Engineer: The target is a DnaD domain-containing protein from Bacillaceae: MKFEELNPELVTLCQTADHFHMAETVIGGPLRGLDILSLKGIERKKNLPTDVTNLLIIYFFTEVKGTVYHRNALAKLYNHWVSNEVFTFSKAQEMVELDMQSQLGEIDHL

The starting minibinder is: SNREEIEELADEYIDAFREEETPEELRRQFDYPVQNFREFAEFYDLTASEEEARRLFAEALAALQ

Folding the sequences together gives this model.
Amino acid sequence: MKFEELNPELVTLCQTADHFHMAETVIGGPLRGLDILSLKGIERKKNLPTDVTNLLIIYFFTEVKGTVYHRNALAKLYNHWVSNEVFTFSKAQEMVELDMQSQLGEIDHL
Amino acid sequence: SNREEIEELADEYIDAFREEETPEELRRQFDYPVQNFREFAEFYDLTASEEEARRLFAEALAALQ
């Protein structure tokens, strides 16, 4: 996705938003049960800063909107960013401009 | 304990699957959800052998009717 095309209010909310609220806002509706479980796990782990995590949430739910996606995909993407040491908002901005399926493909192989 | 936590996670995981799949589909595709559960448990820093995961998943699925 293009970071510069994001709603500026949404980007500002990254610093403070509750992760469940952020996800619901992007989706425009209720969360799936497995995404709820992924977000609970993310809050338990706390491996990424709040603003980075919220940008990841925007990225994930924007890119999967209207598609069928793997039930563990959110958790997998989070672990991928942790493994790539995405610990700053500037790095997260770079990550969201990459192809998300390529990031998930680096975890999964045929 | 790890065992109690992974049992709770299994119950929650199958409940979430149930929102999207019928029990019949879950029984037909049993190996796939079991492997997905094992991967997901690692996200919670919990480890399950394949045998343990299959048992927990089968028990959780049976409880749902």

Analyst: All structures and outcomes here come from computation, not experiment.

Engineer: The first trial is E39W+F43M, in the binder's second helix. E39 forms a salt bridge with target K76, while F43 nestles among target S38, G41, I42, K45, A75, Y78 and N79. Should I prioritize this variant?

Analyst: No, predicted binding falls. No reliable bound structure emerges, so although losing a charge pair or an aromatic ring could hurt, neither replacement can be singled out.

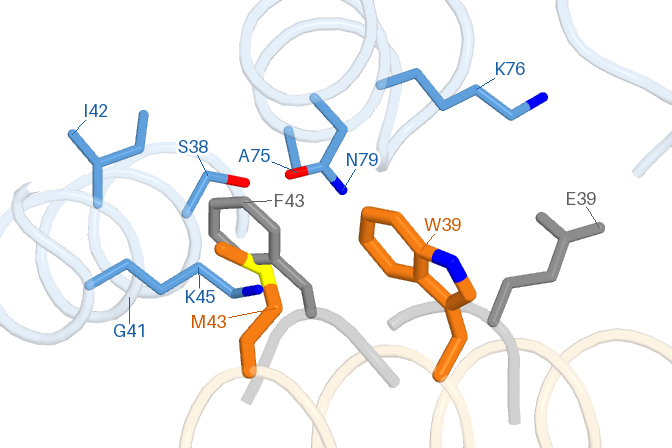
E39W+F43M near target S38, K45, A75 and K76, with old side chains gray, new ones orange and target residues blue. Each close-up shows one of several predicted models, with close polar atoms joined by dashes; the text counts only contacts that most of the models share.

Engineer: Binder A41, also in helix 2, makes no lasting target contact. How does A41V alter the interaction?

Analyst: The modelled interaction is enhanced, making this the current lead. V41 also stays off the target. Binder E39 trades target K76 for N72, and binder Y44 reaches target K40, while binder Y13 and N36 lose hydrogen bonds to target N72. The larger side chain may adjust how the helices sit.

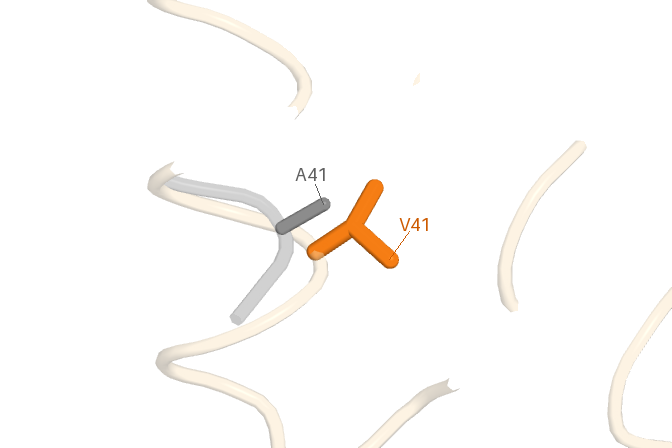
A41V, with no target residue close enough to show.

Engineer: Binder loop residue E21 pairs with target R71, and F43 lies between target helices. Would E21K+F43L be preferred over the current lead?

Analyst: No, the lead is predicted to bind far better. K21 loses the salt bridge, and L43 keeps only target S38, G41, A75 and Y78. Charge reversal near arginine and reduced packing could both contribute.

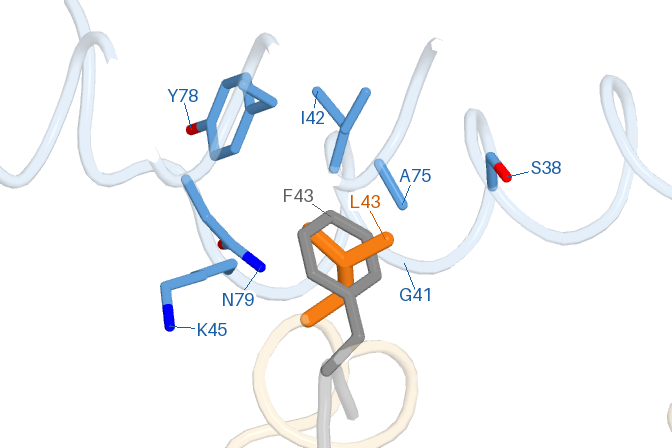
F43L among target S38, G41, I42, A75 and Y78.

Engineer: Binder P33, in helix 2, has no persistent target partner. Does P33L make the binder less effective?

Analyst: Yes, far less effective in the prediction. The variant has no dependable placement on the target, so contacts cannot explain why.

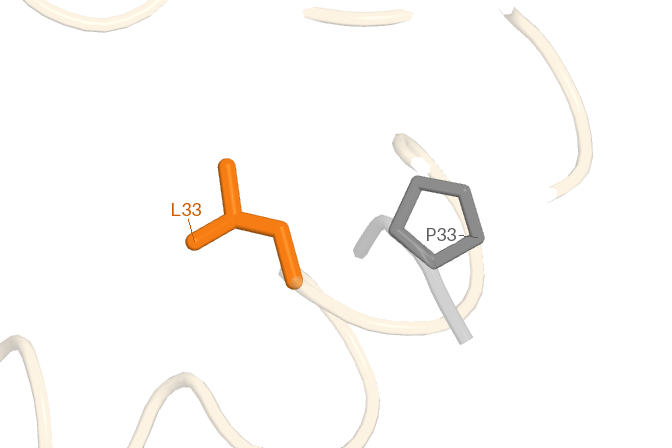
P33L overlaid on the earlier design's pose, with no target residue near enough to draw.

Engineer: Binder E19 hydrogen-bonds to the backbone of target G33, and F43 fills its pocket. Does E19Q+F43D hold on more tightly?

Analyst: Seemingly not; its predicted grip loosens greatly, and its position becomes uncertain. Burying aspartate's charge in place of a phenyl ring is probably costly, though E19Q may contribute.

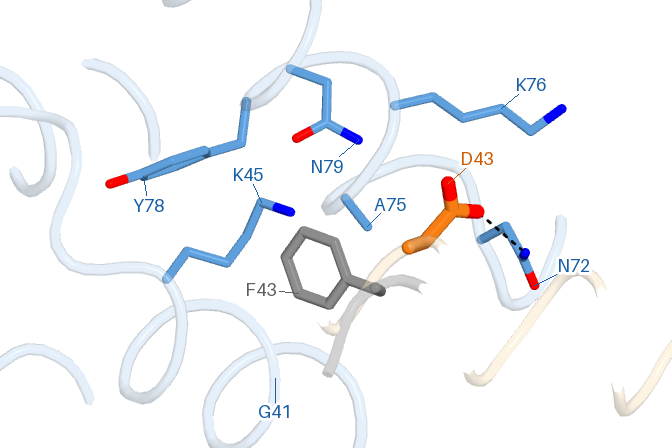
F43D near target G41, K45, A75, Y78 and N79.

Engineer: F43L alone replaces the ring that reaches target I42, K45 and N79. Tighter, looser or the same?

Analyst: Looser, as computed. Leucine loses those three contacts, suggesting that hydrophobicity without the ring's reach is insufficient. The drop is smaller than with E21K+F43L, so E21K probably added its own penalty.

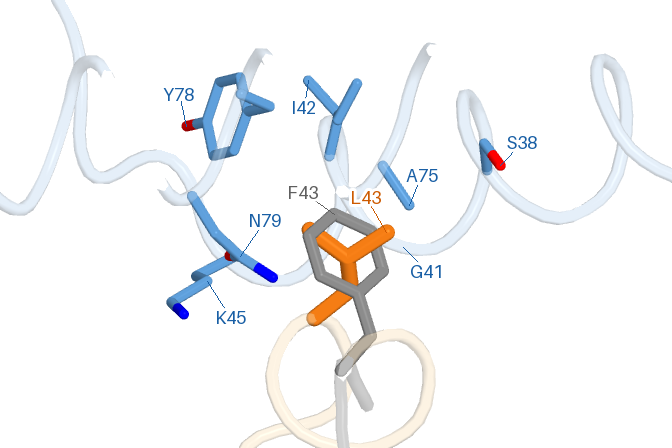
F43L beside target I42, K45, Y78 and N79.

Engineer: F43V puts valine at that same pocket between target helices. Should I prioritize it?

Analyst: No, expected binding falls sharply. There is no trustworthy bound model, but short, branched valine presumably fills even less space than leucine.

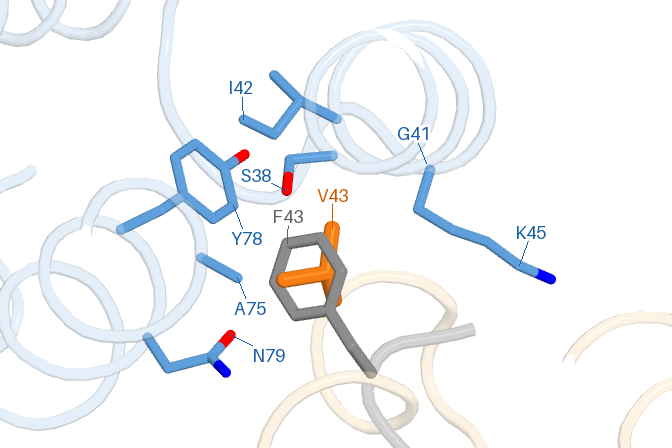
F43V with target S38, G41, I42, A75 and Y78.

Engineer: Binder F17, in helix 1, rests against target L34 and R71. How does F17A alter the interaction?

Analyst: The predicted interaction is greatly enhanced, and F17A joins A41V in the current lead. A17 only grazes target L34; binder L9 gains target L37, while binder F43 loses target S38. Perhaps the ring crowded this part of the interface: touching the target does not always help.

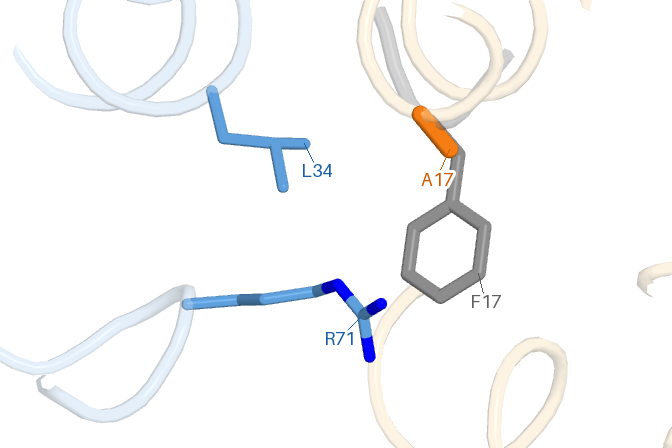
F17A beside target L34 and R71.

Engineer: Binder R38, in helix 2, has no regular target contact. Would R38L be preferred over the current lead?

Analyst: No, the lead is expected to bind better. L38 also stays clear of the target, and binder Y13 gains a hydrogen bond to target R71, which doesn't explain the decline.

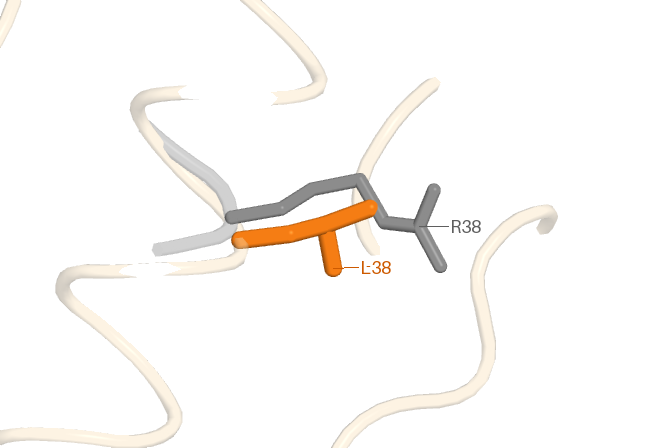
R38L, with no target residue in close range.

Engineer: Binder I6, in helix 1, also lacks a stable target contact. Does I6V make the binder less effective?

Analyst: No, it is predicted to be more effective, so the current lead takes on I6V. The contacts are unchanged, leaving the gain unexplained.

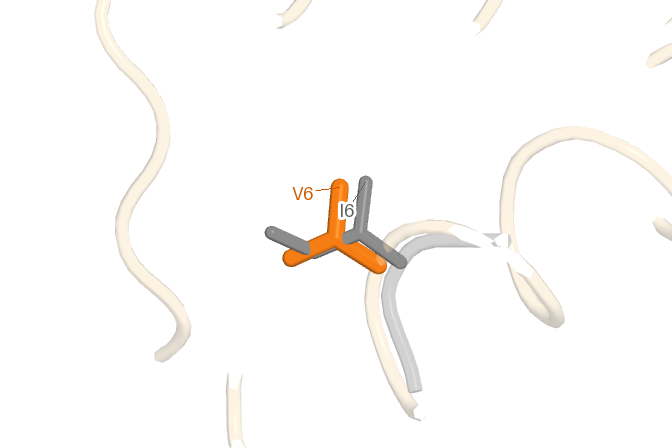
I6V, with no target residue near enough to appear.

Engineer: In helix 1, binder Y13 touches target L34 and L37 and hydrogen-bonds to R71, while binder E19 bonds to target G33's backbone. Does Y13I+E19H hold on more tightly?

Analyst: Seemingly not; the modelled grip is far looser. I13 retains only target L37, H19 finds no lasting partner, and binder E12 loses a salt bridge to target K40. Lost packing and hydrogen bonds plausibly matter, but either replacement could be responsible.

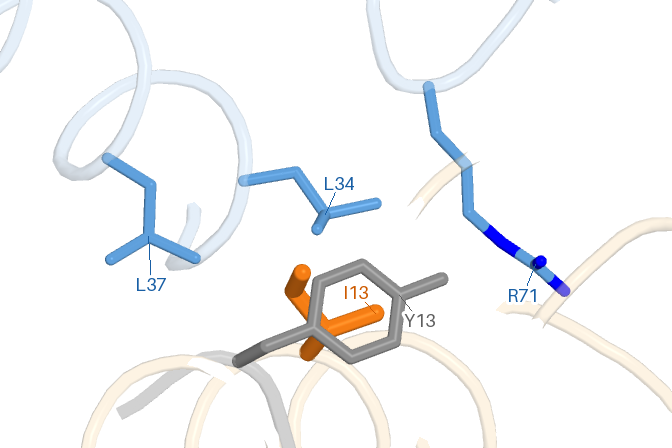
Y13I near target L34, L37 and R71.

Engineer: Binder P33 now brushes target R71, while R38 remains off the interface. What is the verdict on P33L+R38L: tighter, looser or the same?

Analyst: Tighter, by prediction, and both enter the current lead. Binder L33 and Y13 pack against target R71, and binder Q29 hydrogen-bonds to it. Y13 also bonds to target N72, though binder L9 loses target L37.

Each replacement hurt alone, but on earlier leads. Perhaps F17A left room for leucine beside the arginine's long side chain, or the two leucines depend on each other. These trials cannot separate those explanations.

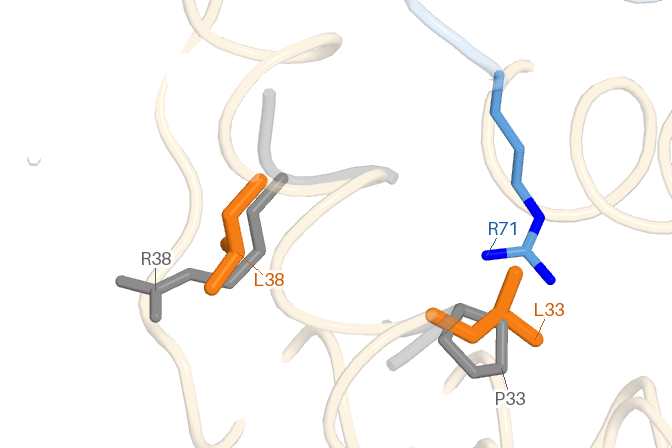
P33L+R38L with target R71.

Engineer: Binder Y32, in helix 2, hydrogen-bonds to target H70. Should I prioritize Y32I?

Analyst: There is no particular reason to; predicted binding is about unchanged, and the lead stays. I32 loses that bond and just skims target R71, suggesting the bond contributes little.

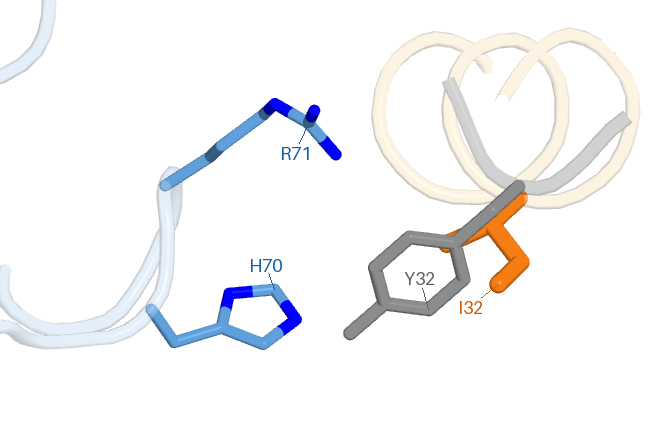
Y32I beside target H70 and R71.

Engineer: Binder Y13 contacts target L34, L37, R71 and N72. Binder N36, in helix 2, hydrogen-bonds to target H70 and R71 and, through its backbone, N72. How does Y13T+N36E alter the interaction?

Analyst: The computed interaction is greatly diminished. T13 scarcely reaches the two leucines. E36 forms a salt bridge with target R71, but the earlier hydrogen bonds disappear, and binder Q29 and L33 lose that arginine. One charge pair apparently cannot replace this network, although neither replacement is isolated.

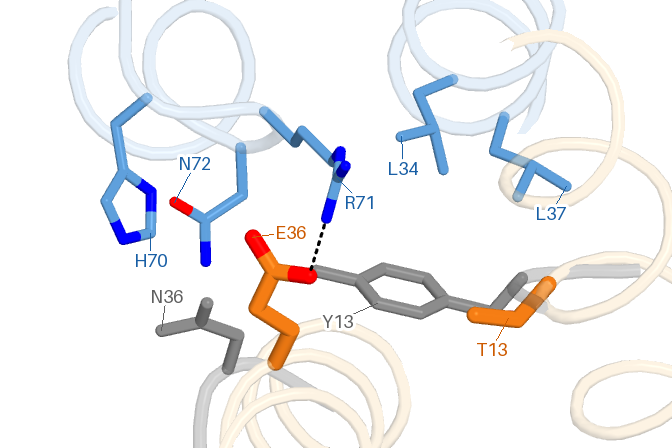
Y13T+N36E among target L34, L37, H70, R71 and N72.

Engineer: Binder E12, in helix 1, leans on target L37. Would E12D be preferred over the current lead?

Analyst: No, neither is predicted to bind better, so E12 stays. Aspartate still touches target L37, so the shorter acid seems sufficient.

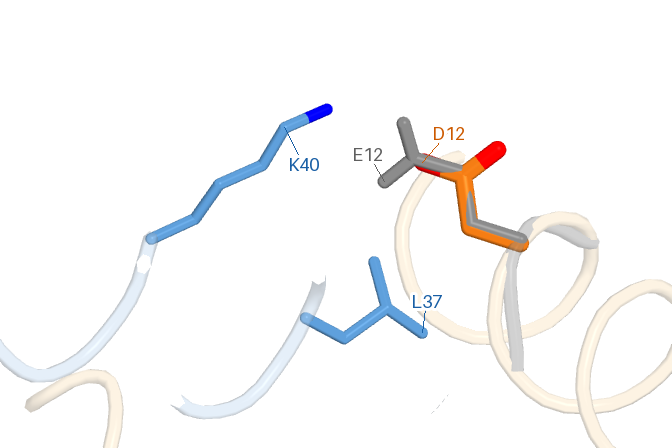
E12D near target L37 and K40.

Engineer: Binder Y44, ending helix 2, lies against target K40, G41 and R44 and hydrogen-bonds to the backbones of target L37 and G41. Does Y44W make the binder less effective?

Analyst: No, about equally effective as modelled, and Y44 stays. Tryptophan loses the bond to target G41 but adds packing against L37 and keeps the rest, perhaps an even trade.

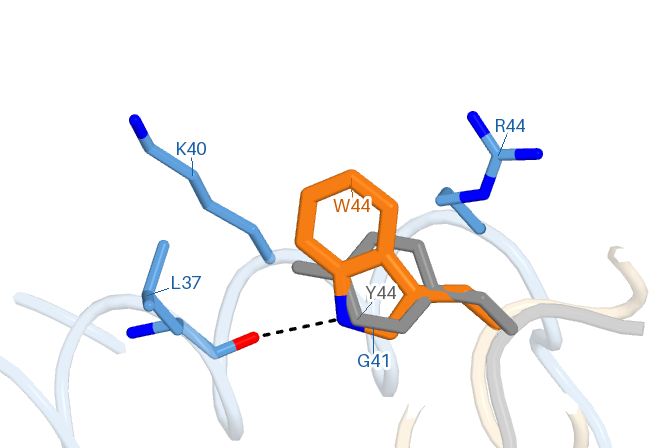
Y44W against target L37, K40, G41 and R44.

Engineer: Binder E39 now hydrogen-bonds to target N72 and pairs with K76. Does E39Q hold on more tightly?

Analyst: Seemingly not; its predicted grip stays similar, and the lead is unchanged. Q39 keeps the hydrogen bond and touches target L110, while binder F40 loses target A75. The lost salt bridge appears dispensable or compensated.

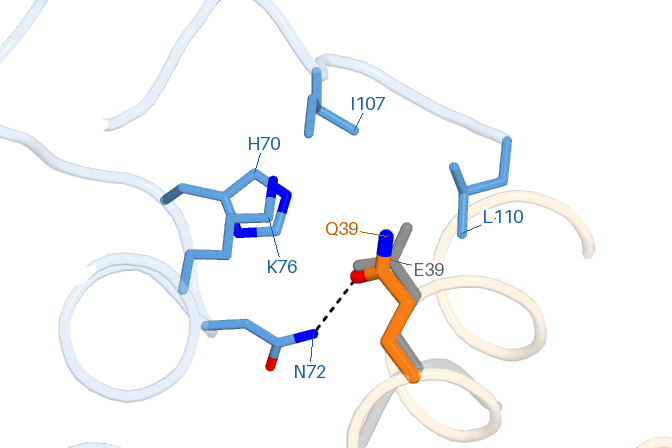
E39Q near target N72, K76 and L110.

Engineer: Which design ranks best overall?

Analyst: The one carrying I6V+F17A+P33L+R38L+A41V, predicted to bind far better than the start: SNREEVEELADEYIDAAREEETPEELRRQFDYLVQNFLEFVEFYDLTASEEEARRLFAEALAALQ

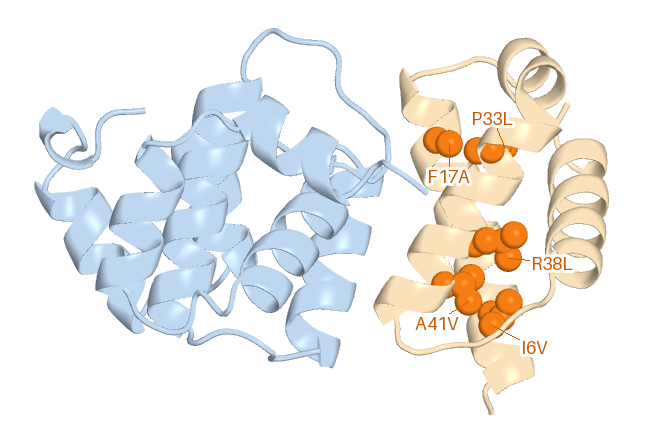
The final complex, with the target pale blue, the binder pale orange and side chains differing from the start as orange spheres.

Engineer: What does this target want from a binder?

Analyst: The predictions favor an aromatic face against the target's helices: binder F43 in the pocket, F40 alongside, though never varied, and tyrosine or tryptophan at 44. Around the target's H70, R71 and N72 loop, they favor binder Y13, hydrogen-bonding N36 and acidic E21, although that evidence comes from paired replacements.

They also favor small alanine at binder position 17, valines at 6 and 41, and, in that setting, leucines at 33 and 38 together. Positions 12, 32 and 39 tolerate the changes tried. They disfavor smaller or charged side chains at 43, lysine at 21, and probably removing the ring at 13.